Student: The target is a GAF domain-containing protein from Micrococcales: MTGPEVHEENVRVELSAAAERMLAGVCGAAIRSLGATLVTVSLWRPEQHDLVRIASNLPAVYRVGGISSGLGADWVRQCVIDQVSFIAEDEAAVTSDAFEHHDVLAALNLGAAINAVIARNGVFYGCLNVLGPAGSFTEAQLIEADALAARLIDTLAGL

The starting design is a 76-residue minibinder: MKIEDLLKYYLKQYERMGKKVRTTLRLFGEKIEKVIKENGEITEREFKDYMDIVFRRIKEFPRKFVEKILNFIKNN

A model of the two together, with the target as the first chain:
């Protein structure tokens, strides 16, 4: 699940120009092909057991360097351990872990989410996260999101 | 053997199975065909990454079909 943003210090993840271009390209493709309102990419930090946002199409609201910690146990089991992408088709599945701000989600009309796992050979690297209005994402969108996430495997593995 | 022929072979094997299995495999096949049409090819690494996603989502594939796909990936 897209983890809520915790109020913490900024974390700087060094990104090459090539990594920045790949992240921007995939985020742009997700907006166009999935009709997503919000697209972020999260990098898994195994020692800290948290996610660092390394790309965002709405950085004024979901800033690069923001940390999601205190992840739900069920989400970790599904996405990190089992490496199965998560889909929430309605607002209830999105808001229980809302990023401290119900009004932000409501203001952006975010009622559906996909966390597309970025992983290879049993190693979890992070997620491509897409959010949109309720009803935006079904099986077809989950498959498209998984395909987009796969384009980021090398980029995240190289960090 | 071409990767798309292998995928079509496995779609035929699963036609009689549950609707979700057939739908997921069909949608991934269509995505792979679109990538090949747009890029002229799909790399072995891309195919393996897509099949890894499929196997993580559809854990109830018959074991012998899973093994055949993994052996194809390993040997190609």
């Amino acid at each position: 699940m897209t983890g809520p943003e915790v109020h913490e210090e900024n974390v700087r993840v060094e990104l090459s120009a090539a990594a920045e271009r790949m992240l921007a390209g995939v985020c742009g493709a997700a907006i166009r092909s999935l009709g997503a309102t919000l697209v972020t990419v999260s990098l898994w930090r195994p020692e800290q057991h948290d996610l660092v946002r390394i790309a965002s199409n709405l950085p004024a609201v979901y800033r690069v360097g923001g940390i999601s910690s205190g992840l739900g146990a069920d989400w970790v089991r599904q996405c990190v351990i089992d490496q199965v992408s998560f889909i929430a088709e309605d607002e209830a599945a999105v808001t229980s872990d809302a990023f401290e701000h119900h009004d932000v989600l409501a203001a952006l009309n975010l009622g559906a989410a996909i966390n597309a796992v970025i992983a290879r050979n049993g190693v979890f690297y992070g997620c491509l996260n897409v959010l949109g209005p309720a009803g935006s994402f079904t099986e077809a969108q989950l498959i498209e999101a998984d395909a987009l996430a796969a384009r980021l495997i090398d980029t995240l593995a190289g960090l | 053997m071409k990767i798309e022929d292998l995928l079509k072979y496995y779609l035929k094997q699963y036609e009689r199975m549950g609707k979700k299995v057939r739908t997921t495999l069909r949608l991934f096949g269509e995505k792979i065909e679109k990538v090949i049409k747009e890029n002229g090819e799909i790399t072995e690494r891309e195919f393996k990454d897509y099949m890894d996603i499929v196997f993580r989502r559809i854990k109830e594939f018959p074991r012998k079909f899973v093994e055949k796909i993994l052996n194809f990936i390993k040997n190609n």

How does it sit on the target?

Tutor: It has no reliable pose, so its contacts are unknown. All structures and binding effects here are computed, not measured. Each mutant changes the binder and is compared with the current lead, initially this design.

Student: Does changing Asp49 to Glu, in helix 4, make the binder less effective?

Tutor: Yes, less effective, as predicted. Neither version settles on the target, so contacts offer no explanation.

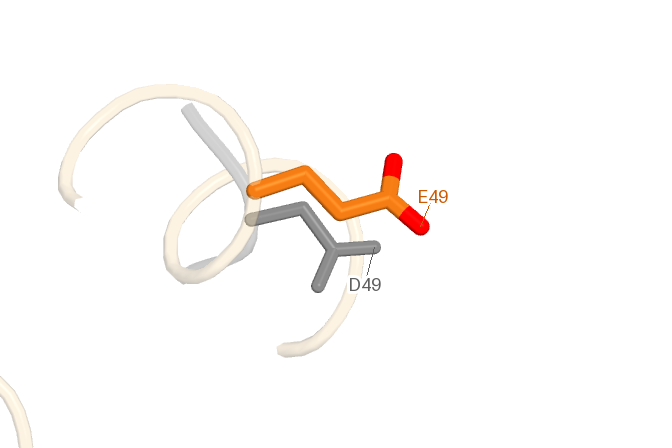
Asp49 to Glu, with no target residue nearby; close-ups show old side chains gray, new ones orange and target residues blue. These views use one predicted model apiece and draw its polar contacts as dashes; the description keeps to bonds found in a majority of the models.

Student: Do Phe28 to Asp in helix 3, with Arg45 to Lys and Arg56 to Val in helix 4, help or hurt?

Tutor: They hurt predicted binding. The pose stays uncertain, and no one change can be blamed.

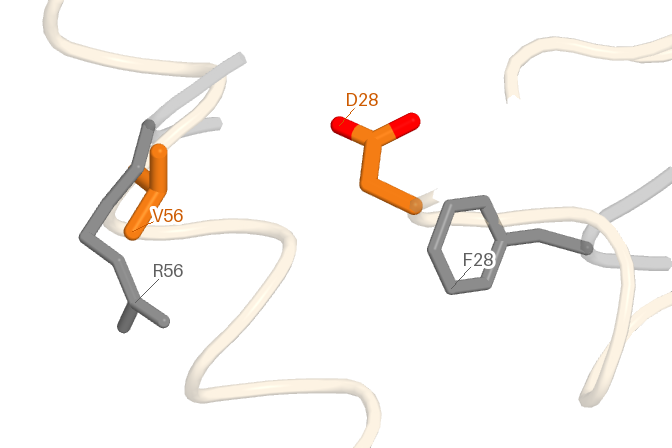
Arg56 to Val and Phe28 to Asp, with no target residue nearby.

Student: What's the effect of Ile53 to Arg, in helix 4?

Tutor: Negative, by prediction. A long charged side chain replaces a hydrophobic one, but there is still no dependable pose to interpret.

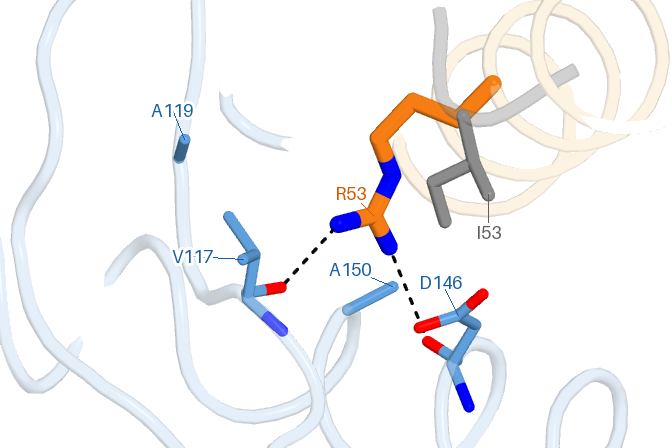
Ile53 to Arg, with target Val117, Ala119, Asp146 and Ala150.

Student: What's the likely effect of Phe28 to Met?

Tutor: Likely a gain in binding. A credible pose appears, with Met28 against target Ile143. Flexible methionine may fit that hydrophobic spot better than a rigid ring. This becomes the current lead.

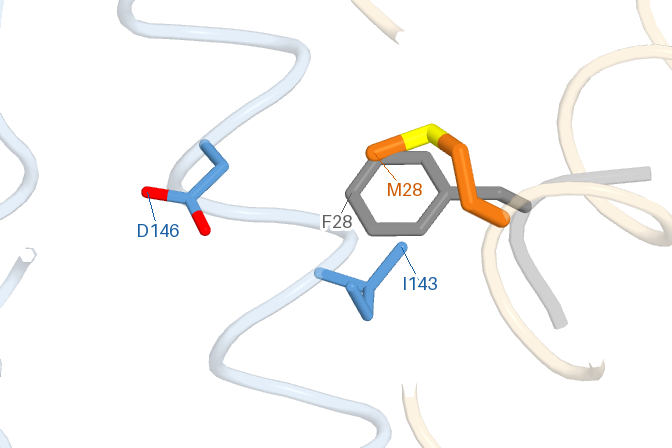
Phe28 to Met, with target Ile143 and Asp146.

Student: Take Leu11 to Arg in helix 2, Leu25 to Lys in helix 3 and Arg57 to Lys in helix 4. Neither leucine holds a target contact, while Arg57 forms a salt bridge with target Glu139 and rests on Leu142. Is this mutant worse than the current lead?

Tutor: Yes, it is predicted to be far worse, and loses its defined pose. Disturbing the salt bridge or the binder's own packing could be responsible.

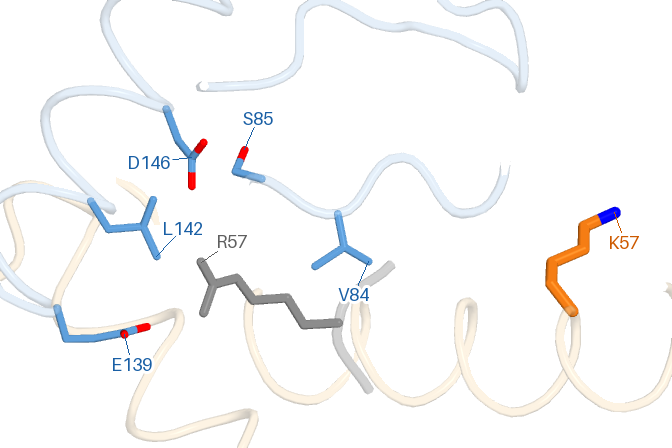
Arg57 to Lys overlaid on the earlier pose, with target Glu139, Leu142 and Asp146.

Student: Asp49 now pairs with target Arg120 and lies against Ile153. Describe the change in predicted affinity from Asp49 to Glu.

Tutor: It falls sharply, and the pose becomes uncertain. The charge is the same, so the extra methylene probably fits poorly.

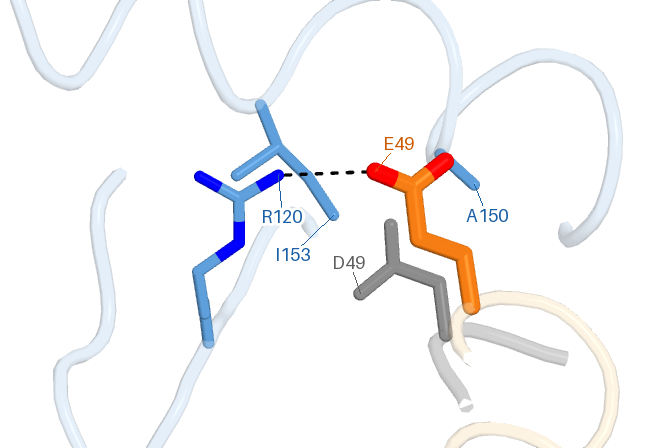
Asp49 to Glu, with target Arg120, Ala150 and Ile153.

Student: Lys64, in helix 5, has no lasting target contact. Does Lys64 to Tyr make the binder less effective?

Tutor: No, about equally effective in the prediction. Tyrosine also stays off the target, which probably explains it. The current lead keeps Lys64.

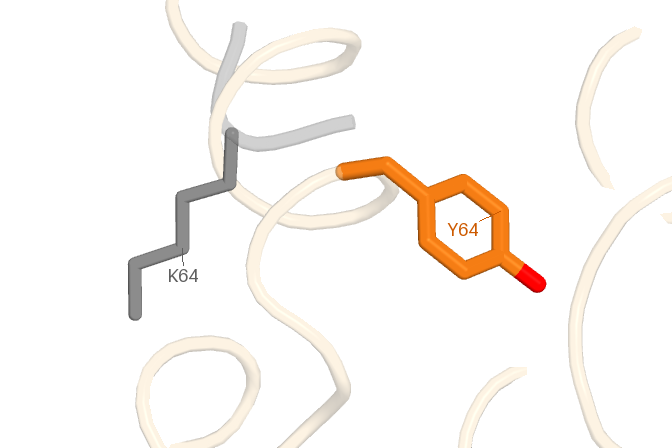
Lys64 to Tyr, with no target residue nearby.

Student: Consider Lys31 to Val in helix 3, Tyr50 to Leu in helix 4 and Glu60 to Tyr in a loop. Lys31 forms a salt bridge with target Glu144 and packs against it and Ala147. Tyr50 covers target Ala147 and Ala150, and Glu60 has no steady partner. Help or hurt?

Tutor: They help predicted binding, and all three carry forward. Val31 only grazes target Ile143 and Ala147, Leu50 rests on Ala147, and Tyr60 stays off the interface. Smaller hydrophobic side chains may suit this alanine-rich helix face, but no single change can take the credit.

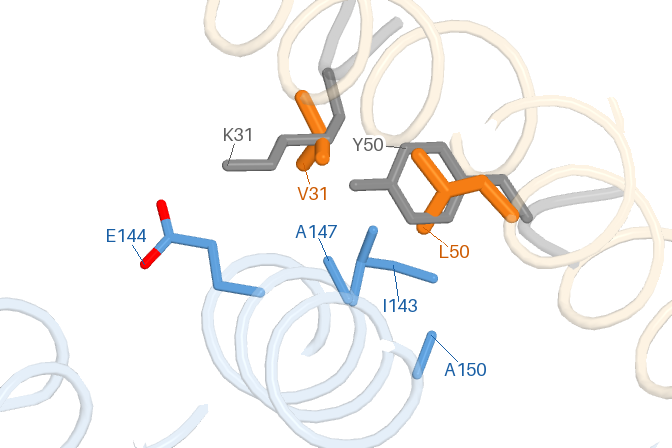
Lys31 to Val and Tyr50 to Leu, with target Ile143, Glu144, Ala147 and Ala150.

Student: Asp49 still meets target Arg120 and Ile153. What does Asp49 to Glu do here?

Tutor: Negative, strongly so in the prediction. No clear pose remains, suggesting that the smaller side chains at 31 and 50 don't make glutamate any easier to accommodate.

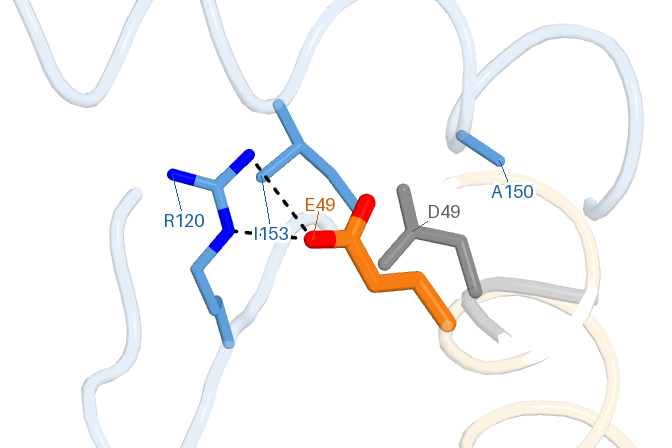
Asp49 to Glu, with target Arg120, Ala150 and Ile153.

Student: What's the likely effect of Val21 to Ile in helix 3, with Asp49 to Glu and Arg57 to Lys? Val21 makes no steady target contact, while the other two bridge to target Arg120 and Glu139.

Tutor: Likely a large loss in binding, with no trustworthy pose. Glu49 could account for that alone, so we learn little about the others.

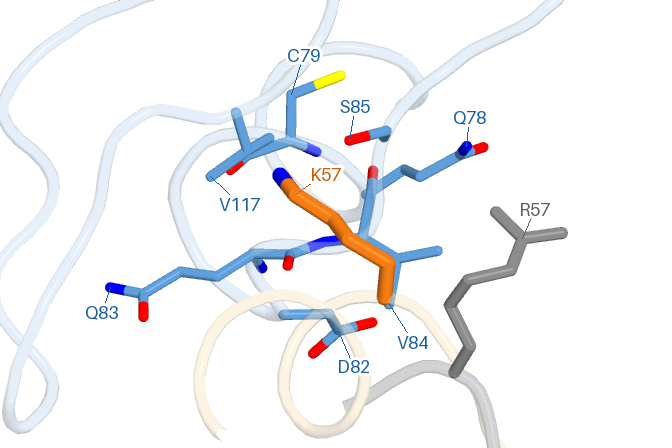
Arg57 to Lys overlaid on the earlier pose, with target Asp82, Gln83, Val84 and Ser85.

Student: Now combine Lys2 to Asn in a loop, Leu11 to Arg and Asp49 to Glu. Only Asp49 holds the target, at Arg120 and Ile153. Is this worse than the current lead?

Tutor: Yes, far worse by prediction, and its placement is unresolved. Again Glu49 may mask whatever the others do.

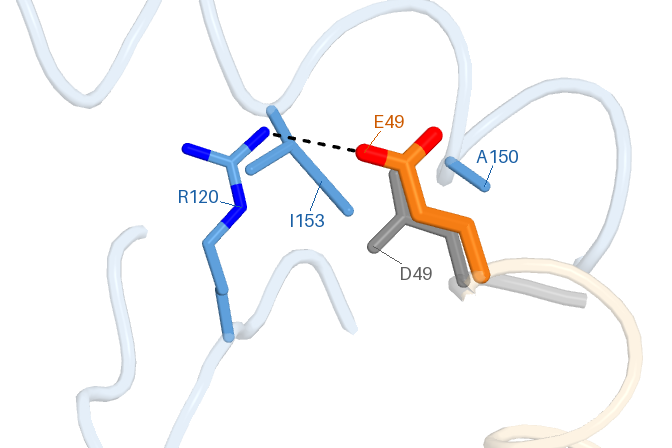
Asp49 to Glu, with target Arg120, Ala150 and Ile153.

Student: Describe the change in predicted affinity from Leu11 to Arg alone, at a position without stable target contact.

Tutor: It rises greatly, making this the current lead. Arg11 holds no target contact either, so contacts don't explain the gain. The two earlier mutants containing it probably suffered from their other changes.

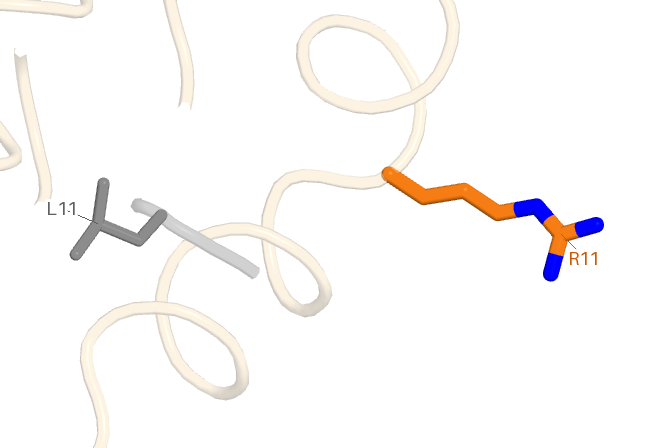
Leu11 to Arg, with no target residue nearby.

Student: With Arg11 in place, and Asp49 still on target Arg120 and Ile153, does Asp49 to Glu make the binder less effective?

Tutor: Yes, much less effective, as modelled. The pose is again uncertain, so the apparent need for a short side chain persists.

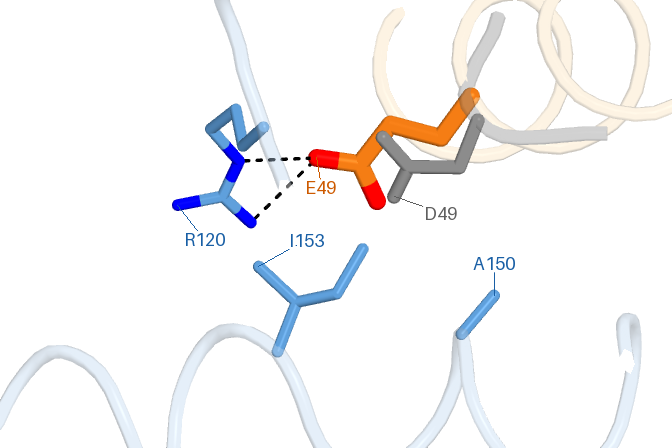
Asp49 to Glu, with target Arg120, Ala150 and Ile153.

Student: Take Arg45 to His, Leu50 to Ile and Ile53 to Asn, all in helix 4. Arg45 pairs with target Asp154 and lies against Arg120 despite their like charges. Leu50 sits on target Ala147, and Ile53 on Asp146. Help or hurt?

Tutor: They hurt predicted binding badly. His45 hydrogen-bonds to target Arg120 and Asp154, Ile50 touches Ala147 and Ala150, and Asn53 hydrogen-bonds to the backbone of Val117 and to Asp146. But the pose shifts: binder Leu27 leaves target Glu139, Arg56 loses its hydrogen bond to Gln83, and Asp49 approaches the like-charged Asp154. The new bonds apparently don't repay these costs and the lost salt bridge.

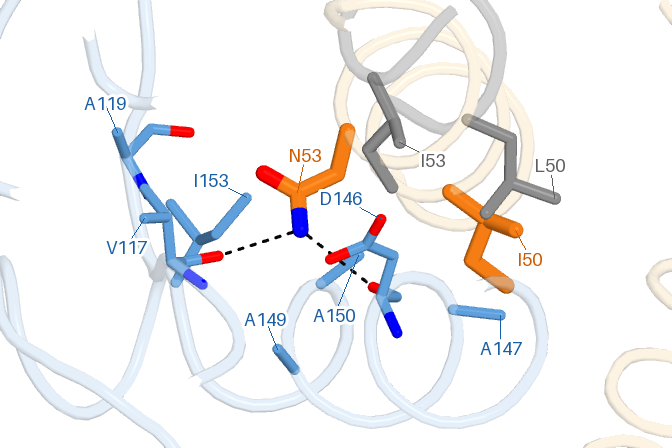
Ile53 to Asn and Leu50 to Ile, with target Val117, Asp146, Ala147 and Ala150.

Student: Arg56 packs against target Gln83 and hydrogen-bonds to its backbone. What's the effect of Arg56 to Ala?

Tutor: Negative, in the prediction. Ala56 just brushes target Gln83 and Val84. The binder shifts, bringing Leu50, Ile53 and Val54 onto target Asp146, Ala150 and Ile143 respectively, but that packing seems not to replace the hydrogen bond.

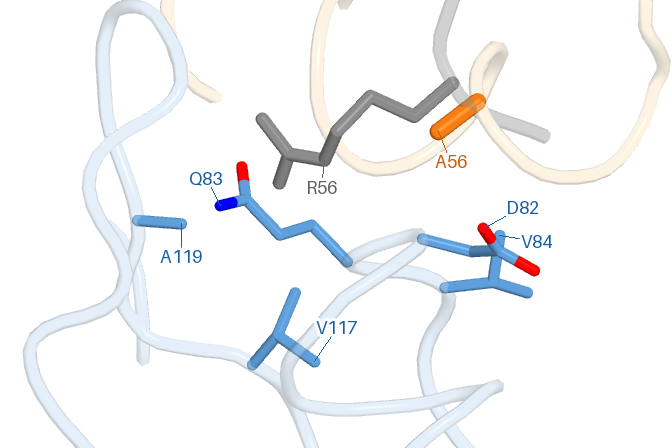
Arg56 to Ala, with target Asp82, Gln83 and Val84.

Student: What's the likely effect of Arg56 to Asn, at that same contact with target Gln83?

Tutor: Likely a large loss in binding, with no settled pose. Asparagine can donate hydrogen bonds, but it lacks the charge and may be too short to reach.

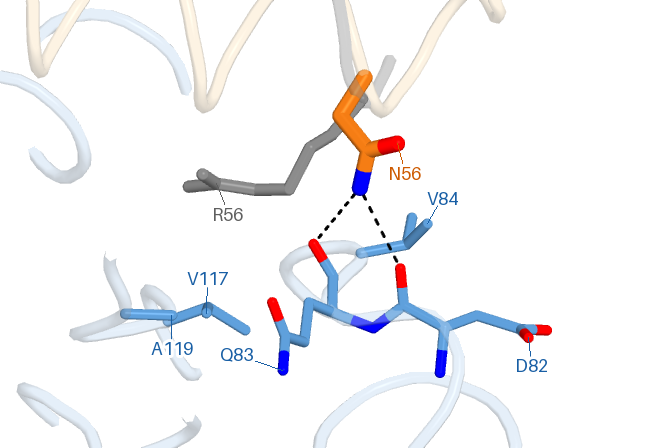
Arg56 to Asn, with target Asp82, Gln83 and Val84.

Student: Consider Thr43 to Ser in a loop, Asp49 to Glu and Arg57 to Lys. Thr43 is off the interface, Asp49 meets target Arg120 and Ile153, and Arg57 now only skims Val84, Ser85, Glu139 and Leu142. Is this worse than the current lead?

Tutor: Yes, it is predicted to be far worse. Ser43 stays off the target, and Lys57 pairs with target Asp146 and touches Ile143. Glu49 keeps the bridge to target Arg120, but leaves Ile153 and nears Asp154, while Arg56 lets go of Gln83. Charge repulsion and that lost anchor are plausible causes.

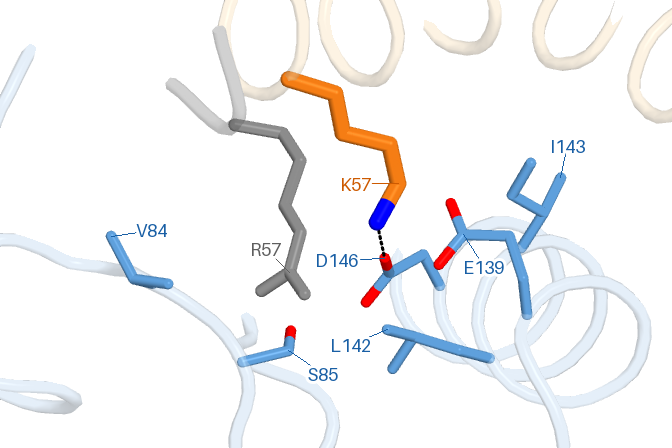
Arg57 to Lys, with target Glu139, Leu142, Ile143 and Asp146.

Student: Describe the change in predicted affinity from Arg56 to Thr, where the arginine holds target Gln83.

Tutor: It falls steeply, leaving no convincing pose. Like alanine and asparagine, threonine probably lacks the reach.

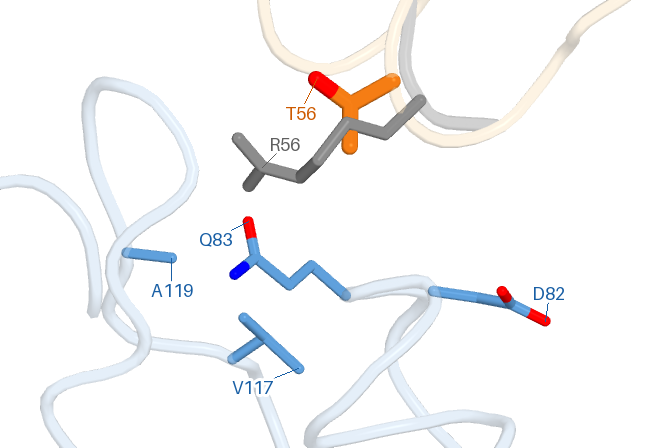
Arg56 to Thr overlaid on the earlier pose, with target Asp82, Gln83 and Val117.

Student: Do Asp49 to Glu, Arg57 to Lys and Lys64 to Arg make the binder less effective? Asp49 bridges to target Arg120, Arg57 touches the target lightly, and Lys64 has no steady contact.

Tutor: Yes, far less effective by prediction, with an undefined pose. Keeping every charge isn't enough, and Glu49 is again a sufficient suspect.

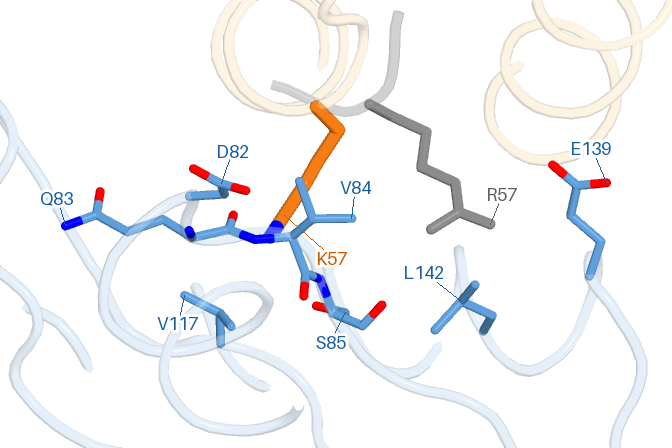
Arg57 to Lys overlaid on the earlier pose, with target Val84, Ser85, Glu139 and Leu142.

Student: Which design is best overall?

Tutor: The one carrying Leu11 to Arg, Phe28 to Met, Lys31 to Val, Tyr50 to Leu and Glu60 to Tyr. It has a confidently modelled interface and is predicted to bind far better than the start.

Its sequence is: MKIEDLLKYYRKQYERMGKKVRTTLRLMGEVIEKVIKENGEITEREFKDLMDIVFRRIKYFPRKFVEKILNFIKNN

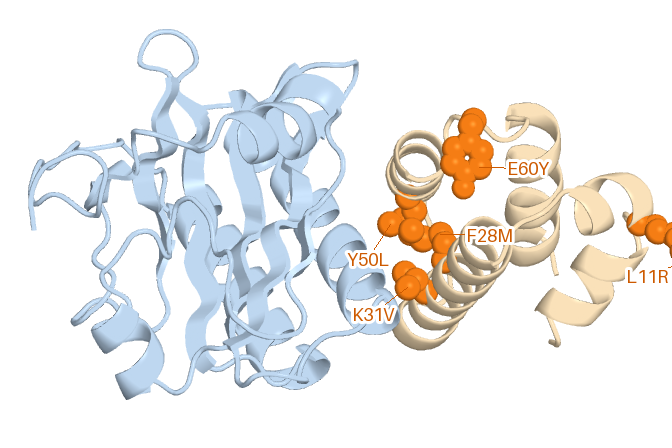
The final complex, with the target pale blue, the binder pale orange and changed side chains as orange spheres.

Student: So what does this target want from a binder?

Tutor: The predictions favor aliphatic side chains along its helix: binder Leu27 on target Glu139, Ala140 and Ile143, Met28 on Ile143, Leu50 on Ala147, and Ile53 on Asp146. Polar anchors flank that patch. Binder Arg45 pairs with target Asp154, the short Asp49 pairs with Arg120, and the long Arg56 reaches the backbone of Gln83. Arg11 is favored too, for reasons the contacts don't reveal.

They disfavor glutamate at binder position 49, short side chains at 56, phenylalanine at 28 and, less certainly, polar residues at 53. Lysine at 57 appears only in weaker combinations, so its own effect is unknown.